# Side-chain preferences of a nanobody against a Theileria NifU domain protein

The target is the NIF system FeS cluster assembly NifU C-terminal domain-containing protein of Theileria orientalis: MRPFRGFSSKAVIPESYSEQETEVVESIKMLIEKRIRPVIQQDGGDVSFVSYDPSTVGYVYVKLSGACVGCVQSDITLKHMIQGMLCHYLDEITAVYSVDDDNNIITSSSANY

The starting binder is a nanobody (VHH) of 118 residues: QVQLVEYGGGSVQAGGYLRLSCVASGSIDSFFTMGWYRQAPGKERELVASILFYDKTRYADSVKGRFTISRDNAKNTVYLQMNSLKPEDTAVYYCAASRSLRRRYAYWGQGTQVTVSS

This is the structural model for those sequences.
């Protein structure tokens, strides 16, 4: 159905979470606040949680801000660092994506085939 | 490989108190969850209290209001303050840890005996 060639899609924002999913969301937010933001802020950036999609694959959507936002290399590095940190502690998480103010997934055209 | 060692067990009279310590040989920052379990003779091991890396705690109903779990990351130590002890609290107490929110606890201490006399 949809073409698979580097197009972006929107973040999934569930209307509600189950009790177990709420615990995962709380854990994501606390990891971001206590373990991730301090590292990113050392470089003049910031990160905030947008949503968690608990579907079969487990995605987290975040918003990046600050001095390094918009540099393709910096965004790739930050995404991989955040993903590595979250996945280390939460088996429920498969990947992290950054989004813009309209919740569109920000890509660096890396999905071309 | 991180090792966990329990301290502070002993014998006390009912209504007394004890403080257990669980000292890790390495940083506890790598653990997402730490907790205390106990096993009385002839019974299955049961959760007493747990603490997440951001200090959210859970307690078994039988110990709520009497026991308090806490931790000190600088000392790589998790504590269990046990107040208003009852003979039913007599057990071997084990410290345990997990690296993730939902995985089974993979790290266990050897246990410390707590005995509460009438």
């Amino acid at each position: 159905m949809r073409p698979f060639r580097g197009f972006s899609s929107k973040a999934v924002i569930p209307e509600s979470y189950s009790e177990q999913e709420t615990e995962v969301v709380e854990s994501i937010k606390m990891l971001i606040e206590k373990r991730i933001r301090p590292v990113i802020q050392q470089d003049g950036g910031d990160v905030s949680f947008v949503s968690y999609d608990p579907s079969t694959v487990g995605y987290v959507y975040v918003k990046l801000s600050g001095a390094c936002v918009g540099c393709v290399q910096s965004d790739i590095t930050l995404k991989h660092m955040i993903q590595g940190m979250l996945c280390h502690y939460l088996d429920e998480i498969t990947a992290v994506y950054s989004v813009d103010d309209d919740n569109n997934i920000i890509t660096s055209s890396s999905a071309n085939y | 490989q991180v090792q966990l060692v329990e301290y502070g067990g002993g014998s006390v009279q009912a209504g007394g108190y004890l403080r257990l310590s669980c000292v890790a040989s390495g940083s506890i920052d790598s653990f997402f969850t730490m907790g205390w379990y106990r096993q009385a003779p002839g019974k299955e091991r049961e959760l007493v209290a747990s603490i997440l890396f951001y200090d959210k705690t859970r307690y078994a109903d039988s110990v709520k209001g009497r026991f308090t779990i806490s931790r000190d990351n600088a000392k790589n130590t998790v504590y269990l303050q046990m107040n208003s002890l009852k003979p039913e609290d007599t057990a071997v107490y084990y410290c345990a840890a997990s690296r993730s929110l939902r995985r089974r606890y993979a790290y266990w201490g050897q246990g410390t005996q707590v005995t509460v006399s009438s």

The site on the target comprises a helical stretch from Gln20 to Arg35, the helical residues Cys87, His88 and Tyr89, and the loop residues Leu90, Asp91 and Glu92. Numbering is sequential along each chain and follows no antibody scheme. All structures and binding outcomes here are computed, and none has been measured. Each round modifies the parent, the best design up to that point, and is compared with it.

## 1. L101V

In CDR3, Leu101 rests against target Glu23, Val24 and Leu90 and shares a backbone hydrogen bond with Tyr89. Adding L101V to the binder is expected to make binding much weaker. Valine keeps only the Leu90 contact, and binder Arg102 loses its hydrogen bond to target Gln20. The shorter, β-branched side chain probably cannot fill the space that leucine occupies. The parent is retained.

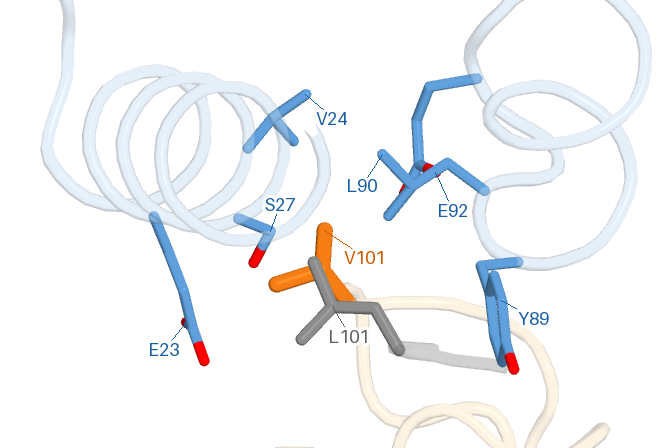
L101V, with the old side chain in gray, the new one in orange and target residues, including Glu23, Val24, Tyr89 and Leu90, in blue. Only one of the repeated predictions is pictured each time, with dashes for its possible hydrogen bonds; a bond that most other predictions lack is treated as absent in the text.

## 2. S30Y+R58N

Ser30 in CDR1 only grazes target Tyr89, while Arg58 in CDR2 forms a salt bridge with target Glu23. The S30Y+R58N variant shows better predicted binding and becomes the parent.

Tyr30 lies against target His88 and makes a backbone hydrogen bond to it, whereas Asn58 has no lasting contact. Binder Asp29 gains packing and a salt bridge with target Arg35 and a backbone hydrogen bond to Tyr89, although binder Phe32 leaves target Leu31. Firmer anchoring of CDR1 may outweigh the lost Glu23 bridge, but neither substitution is tested alone.

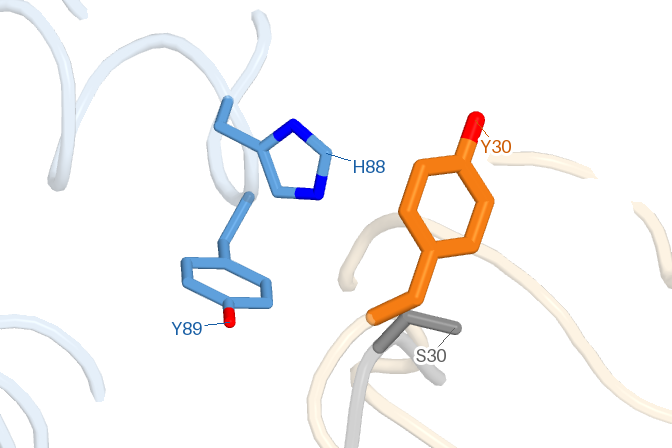
S30Y beside target His88 and Tyr89.

## 3. L101V

L101V recurs on the new parent, where Leu101 still meets target Glu23, Val24, Tyr89 and Leu90. The predicted binding outlook is strongly negative, and leucine stays. The variant cannot be placed reliably on the target, so its contacts are unknown. The added CDR1 contacts apparently do not compensate for a shorter side chain here.

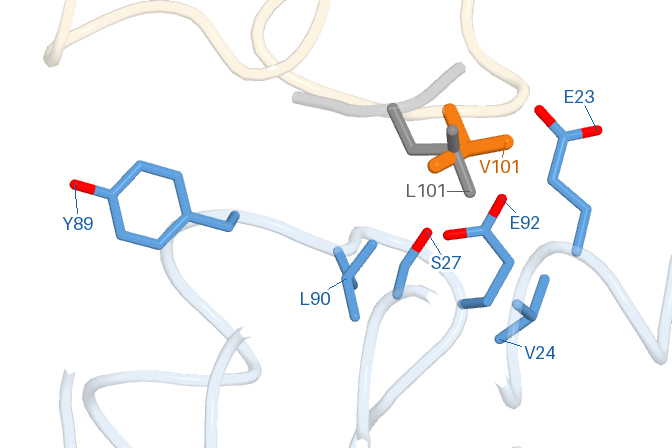
L101V among target Glu23, Val24, Tyr89 and Leu90.

## 4. R99K

Arg99 in CDR3 leans on target His88 and donates a hydrogen bond to its backbone. The expectation is that R99K weakens binding, so it is not kept. Lysine preserves the packing but not the hydrogen bond. Although binder Phe32 regains target Leu31, Asp29 loses its packing and backbone hydrogen bond with target Arg35, and Tyr30 its hydrogen bond to target His88. Since the charge is unchanged, the reach and geometry of the guanidinium group probably matter.

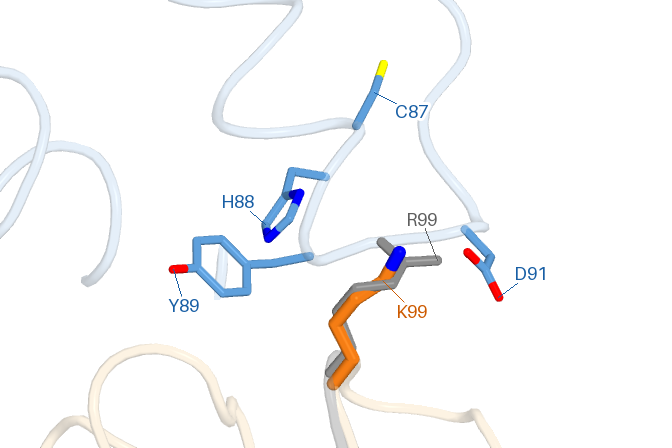
R99K near target Cys87, His88, Tyr89 and Asp91.

## 5. F53S

Phe53 in CDR2 covers target Met30, Leu31, Lys34 and Arg35. According to the prediction, the F53S variant binds about as well as the parent, which is retained. Serine merely brushes target Leu31, Arg35 and Tyr89. Elsewhere in the binder, Phe32 exchanges target Ser27 for Leu31, Arg99 gains a salt bridge with target Asp91, and Asp29 loses its backbone hydrogen bond to target Arg35. The gains may offset the missing ring.

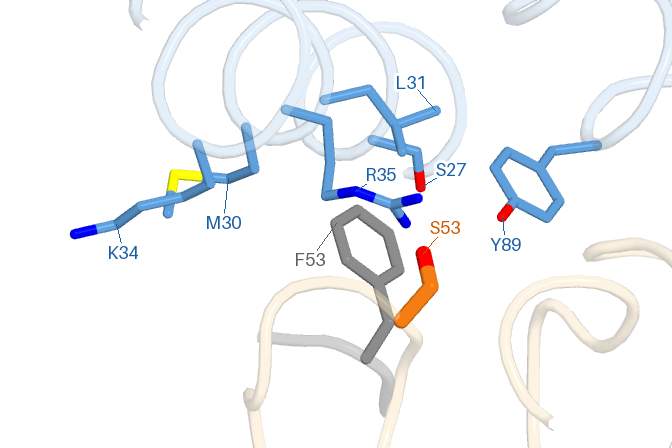
F53S with target Met30, Leu31, Lys34, Arg35 and Tyr89.

## 6. F53Q

F53Q puts a flexible amide in place of the same ring, which lies over target Met30, Leu31, Lys34 and Arg35. Applied to this binder, it is predicted to be highly detrimental and is discarded. No dependable binding mode emerges. Burying an amide here may be costly, but polarity alone cannot be the reason, because serine is tolerated.

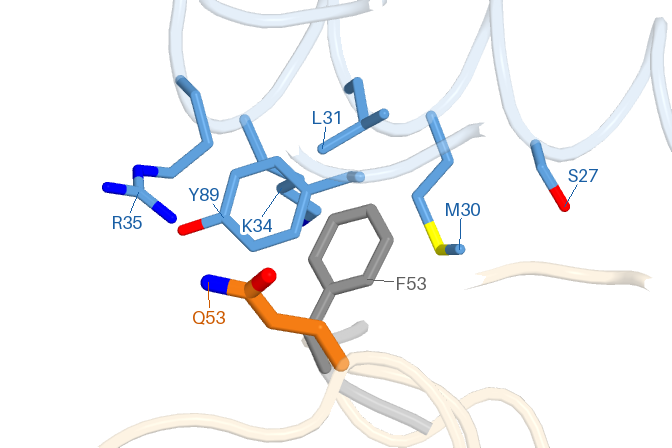
F53Q with target Met30, Leu31, Lys34 and Arg35.

## 7. F32V

In CDR1, Phe32 touches target Ser27 and Tyr89, spanning the two segments of the site. Introducing F32V is expected to make binding much weaker, and the parent stands. The modelled complex is too uncertain to assign contacts. Valine plausibly lacks the reach and flat surface needed to meet both segments.

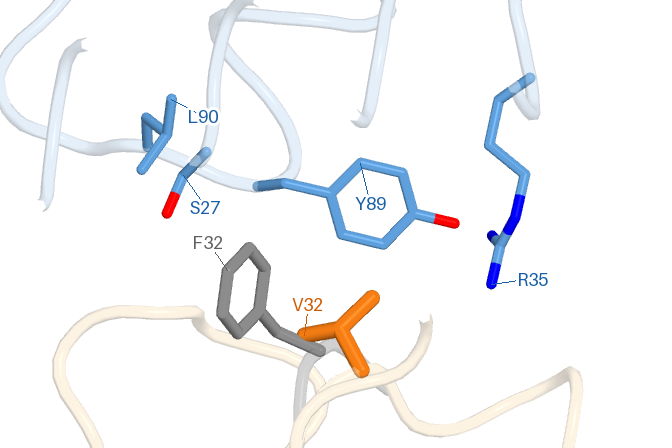
F32V near target Ser27, Arg35, Tyr89 and Leu90.

## 8. R102F

Arg102 in CDR3 forms salt bridges with target Glu23 and Glu92 and a hydrogen bond to the Gln20 backbone. The R102F variant shows far poorer predicted binding and is dropped. Its position on the target is unresolved. A phenyl ring offers neither charge nor a hydrogen bond donor, which probably makes it a poor partner for this acidic patch.

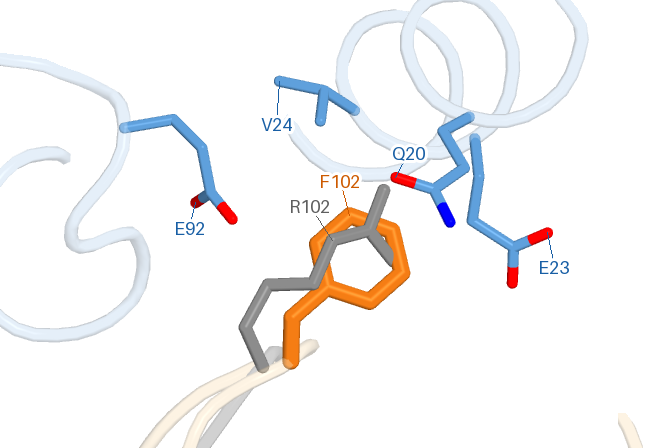
R102F with target Gln20, Glu23, Val24 and Glu92.

## 9. Y54E

Y54E replaces a CDR2 tyrosine that lies against target Met30 and Lys34. The computed binding outlook is strongly negative, so Tyr54 remains. The variant has no reliable placement. Although glutamate could in principle pair with the lysine, the methionine and the aliphatic part of the lysine may be better served by a ring.

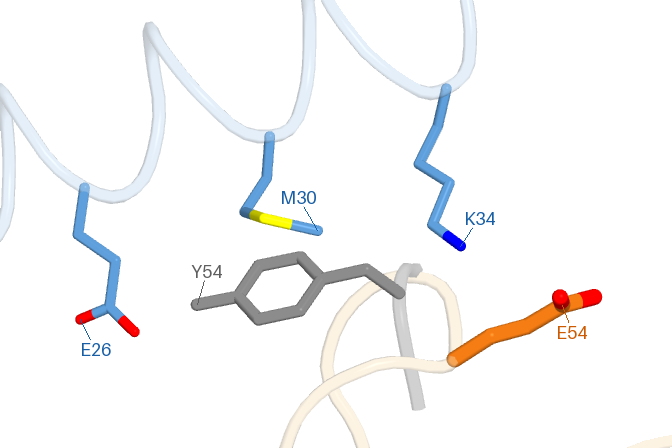
Y54E, laid onto the parent's pose, with target Glu26, Met30 and Lys34.

## 10. F53H+S100L

This round alters Phe53, which contacts target Met30, Leu31, Lys34 and Arg35, and Ser100 in CDR3, which sits against target Tyr89. The expectation is that F53H+S100L greatly weakens binding, and neither substitution is carried forward. No trustworthy complex is obtained. The more polar ring, the bulk of leucine or both could be responsible.

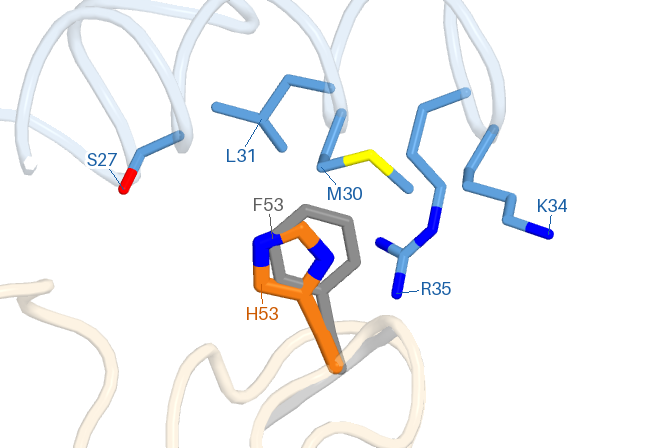
F53H, laid onto the parent's pose, with target Met30, Leu31, Lys34 and Arg35.

## 11. S100T

S100T adds a methyl group to the CDR3 serine that rests on target Tyr89. According to the prediction, this variant binds better than the parent, and it takes over that role. Threonine keeps the Tyr89 contact, while binder Arg103 loses its packing and salt bridge with target Asp91. The contacts do not explain the gain, although a somewhat less polar residue may suit the tyrosine ring.

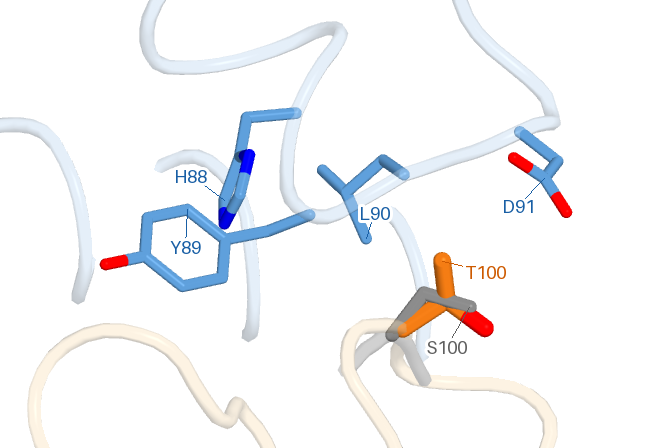
S100T beside target His88, Tyr89, Leu90 and Asp91.

## 12. F31Q+F32N

Of these adjacent CDR1 residues, Phe31 scarcely reaches target Tyr89, while Phe32 lies against both Ser27 and Tyr89. Applied together, F31Q+F32N is predicted to be highly detrimental, and the parent is retained. The binding mode is left undefined. Replacing two rings with amides probably removes useful nonpolar packing, but the share of each cannot be separated.

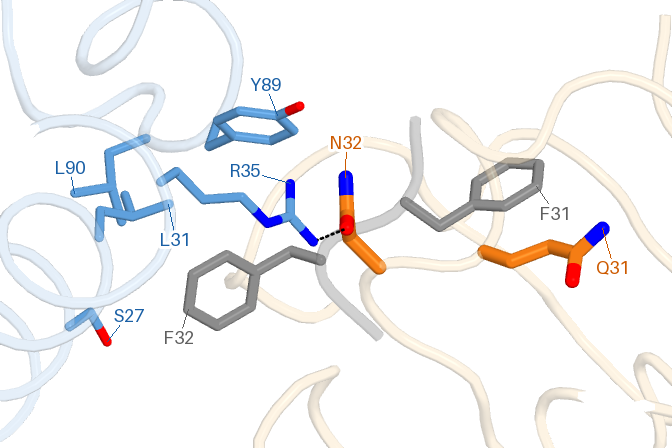
F31Q+F32N with target Ser27, Leu31, Arg35, Tyr89 and Leu90.

## 13. D29T+F32L

Asp29 in CDR1 packs and forms a salt bridge with target Arg35, and makes backbone hydrogen bonds to Arg35 and Tyr89. Binder Phe32 contacts target Ser27 and Tyr89. Adding D29T+F32L is expected to make binding much weaker, so the pair is rejected. No contacts can be assigned with confidence. The result fits a preference for the ring at position 32, though loss of the Asp29 charge may also contribute.

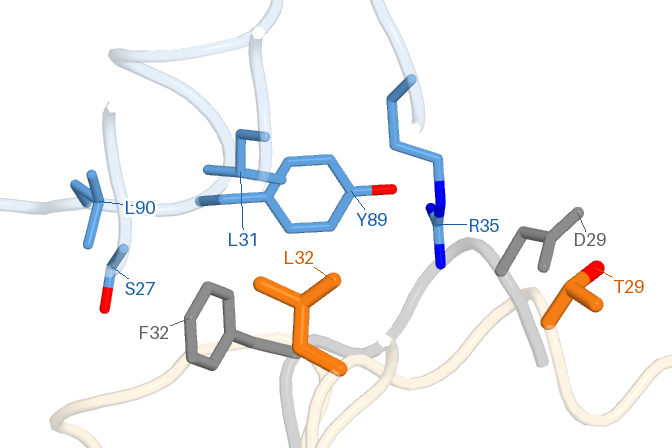
D29T+F32L with target Ser27, Leu31, Arg35, Tyr89 and Leu90.

## 14. F53Y

F53Y adds a hydroxyl to the CDR2 ring that covers target Met30, Leu31, Lys34 and Arg35. The variant shows poorer predicted binding and is not kept. Tyrosine retains only Lys34. Binder Asp29 loses its Arg35 packing and both backbone hydrogen bonds, forming other hydrogen bonds to target His88 and Tyr89, and binder Tyr54 gains one to target Ser27. Accommodating the hydroxyl may displace the ring and shift CDR1 with it.

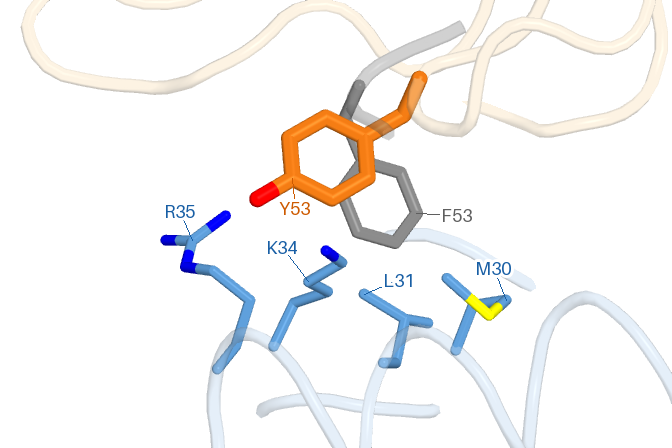
F53Y with target Met30, Leu31, Lys34 and Arg35.

## 15. F31Y

Phe31 in CDR1 makes only glancing contact with target Tyr89. For F31Y, the predicted binding outlook is strongly negative, and phenylalanine stays. Tyr31 has no stable target contact, and binder Asp29 loses its packing and salt bridge with target Arg35 and its backbone hydrogen bond to Tyr89. Position 31 may therefore act indirectly, by setting the shape of CDR1.

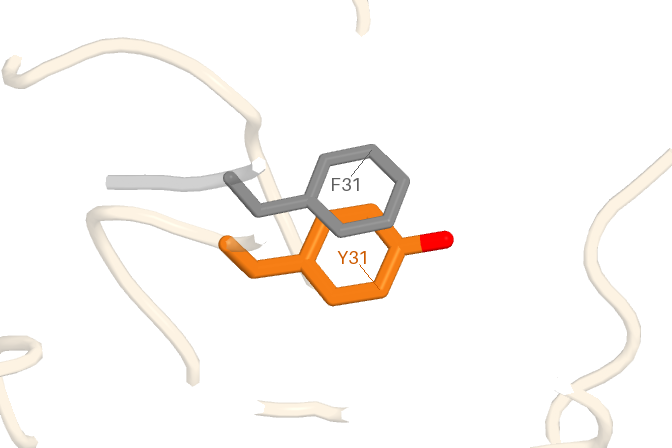
F31Y, with no target residue near enough to be drawn.

## 16. F53I

F53I places a branched aliphatic side chain where the CDR2 ring meets target Met30, Leu31, Lys34 and Arg35. The expectation is that it leaves binding about unchanged, and the parent stands. Isoleucine rests on target Arg35 and Tyr89 and makes a backbone hydrogen bond to Arg35, while binder Asp29 loses its own packing and backbone bond there. Binder Arg99 gains a salt bridge with target Asp91. As with serine, redistributed contacts appear to make up for the ring.

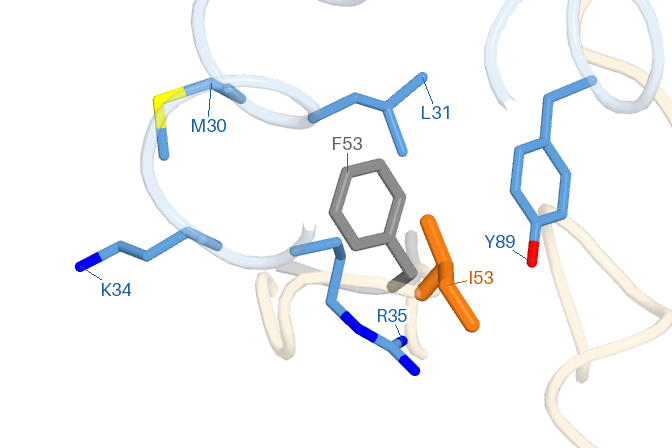
F53I with target Met30, Leu31, Lys34, Arg35 and Tyr89.

## 17. T100A

Thr100 in CDR3 sits against target Tyr89. According to the prediction, the T100A variant binds better than the parent and so replaces it. Alanine keeps that contact. Binder Arg99 and Arg103 both gain salt bridges with target Asp91, and Arg103 packs against it again, although binder Phe53 loses target Lys34. A methyl group seems sufficient for Tyr89, and its small size may let the nearby arginines approach Asp91.

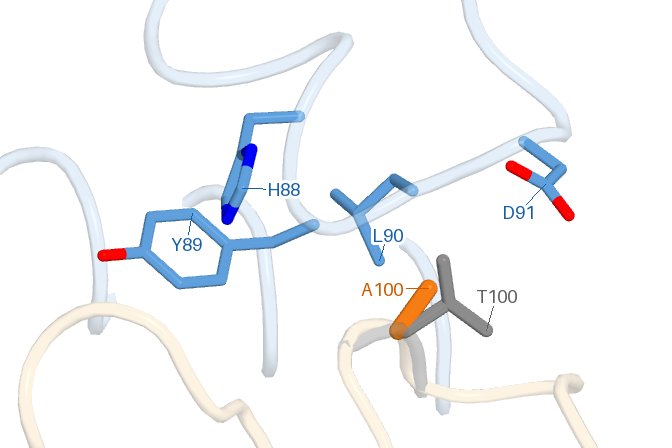
T100A beside target His88, Tyr89, Leu90 and Asp91.

## 18. D29W

Asp29 in CDR1 holds target Arg35 through packing, a salt bridge and a backbone hydrogen bond, and also makes a backbone bond to Tyr89. Applied to this binder, D29W is predicted to be detrimental and is discarded. Tryptophan keeps the packing and backbone bond at Arg35 but loses the salt bridge and the Tyr89 bond. Binder Arg103 also stops packing against target Asp91. These losses probably outweigh the relief of a close approach between the like charges of binder Arg71 and target Arg35.

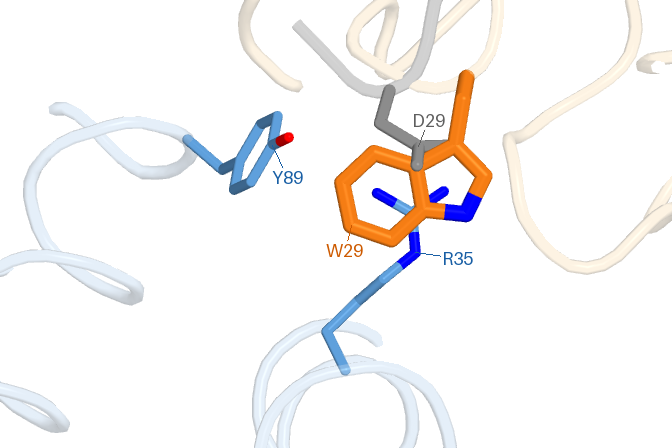
D29W with target Arg35 and Tyr89.

## The resulting design

The best design carries S30Y+R58N+S100A: QVQLVEYGGGSVQAGGYLRLSCVASGSIDYFFTMGWYRQAPGKERELVASILFYDKTNYADSVKGRFTISRDNAKNTVYLQMNSLKPEDTAVYYCAASRALRRRYAYWGQGTQVTVSS

It is predicted to bind far better than the starting nanobody, and its interface is modelled with confidence.

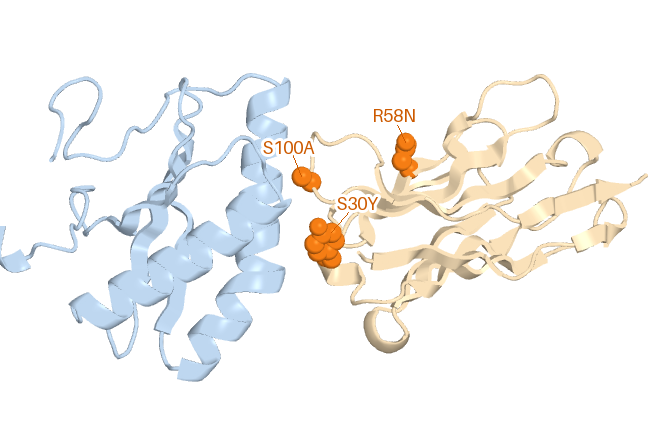
The final complex, with the target in pale blue, the binder in pale orange and the side chains of S30Y+R58N+S100A as orange spheres.

## What the target wants from a binder

In CDR3, the predictions favor a leucine flanked by arginines. Leu101 fits against target Glu23, Val24 and Leu90, Arg102 pairs with target Glu23 and Glu92, and Arg99 engages target His88 and, together with binder Arg103, Asp91. At position 100, facing target Tyr89, a small nonpolar residue does best, with alanine ahead of threonine and threonine ahead of serine.

In CDR1, they favor an acidic Asp29 opposite target Arg35, the Phe32 ring between target Ser27 and Tyr89, and Phe31, probably as support for the loop. Tyr30 against target His88 is favored in combination with Asn58. In CDR2, Tyr54 is preferred to glutamate beside target Met30. Position 53 follows no simple rule, accepting phenylalanine, isoleucine or serine but faring worse with tyrosine and far worse with glutamine.

The predictions argue against shortening Leu101 or Phe32, removing the charge of Arg102 or Asp29, and assuming that conservative substitutions such as R99K and F31Y are harmless.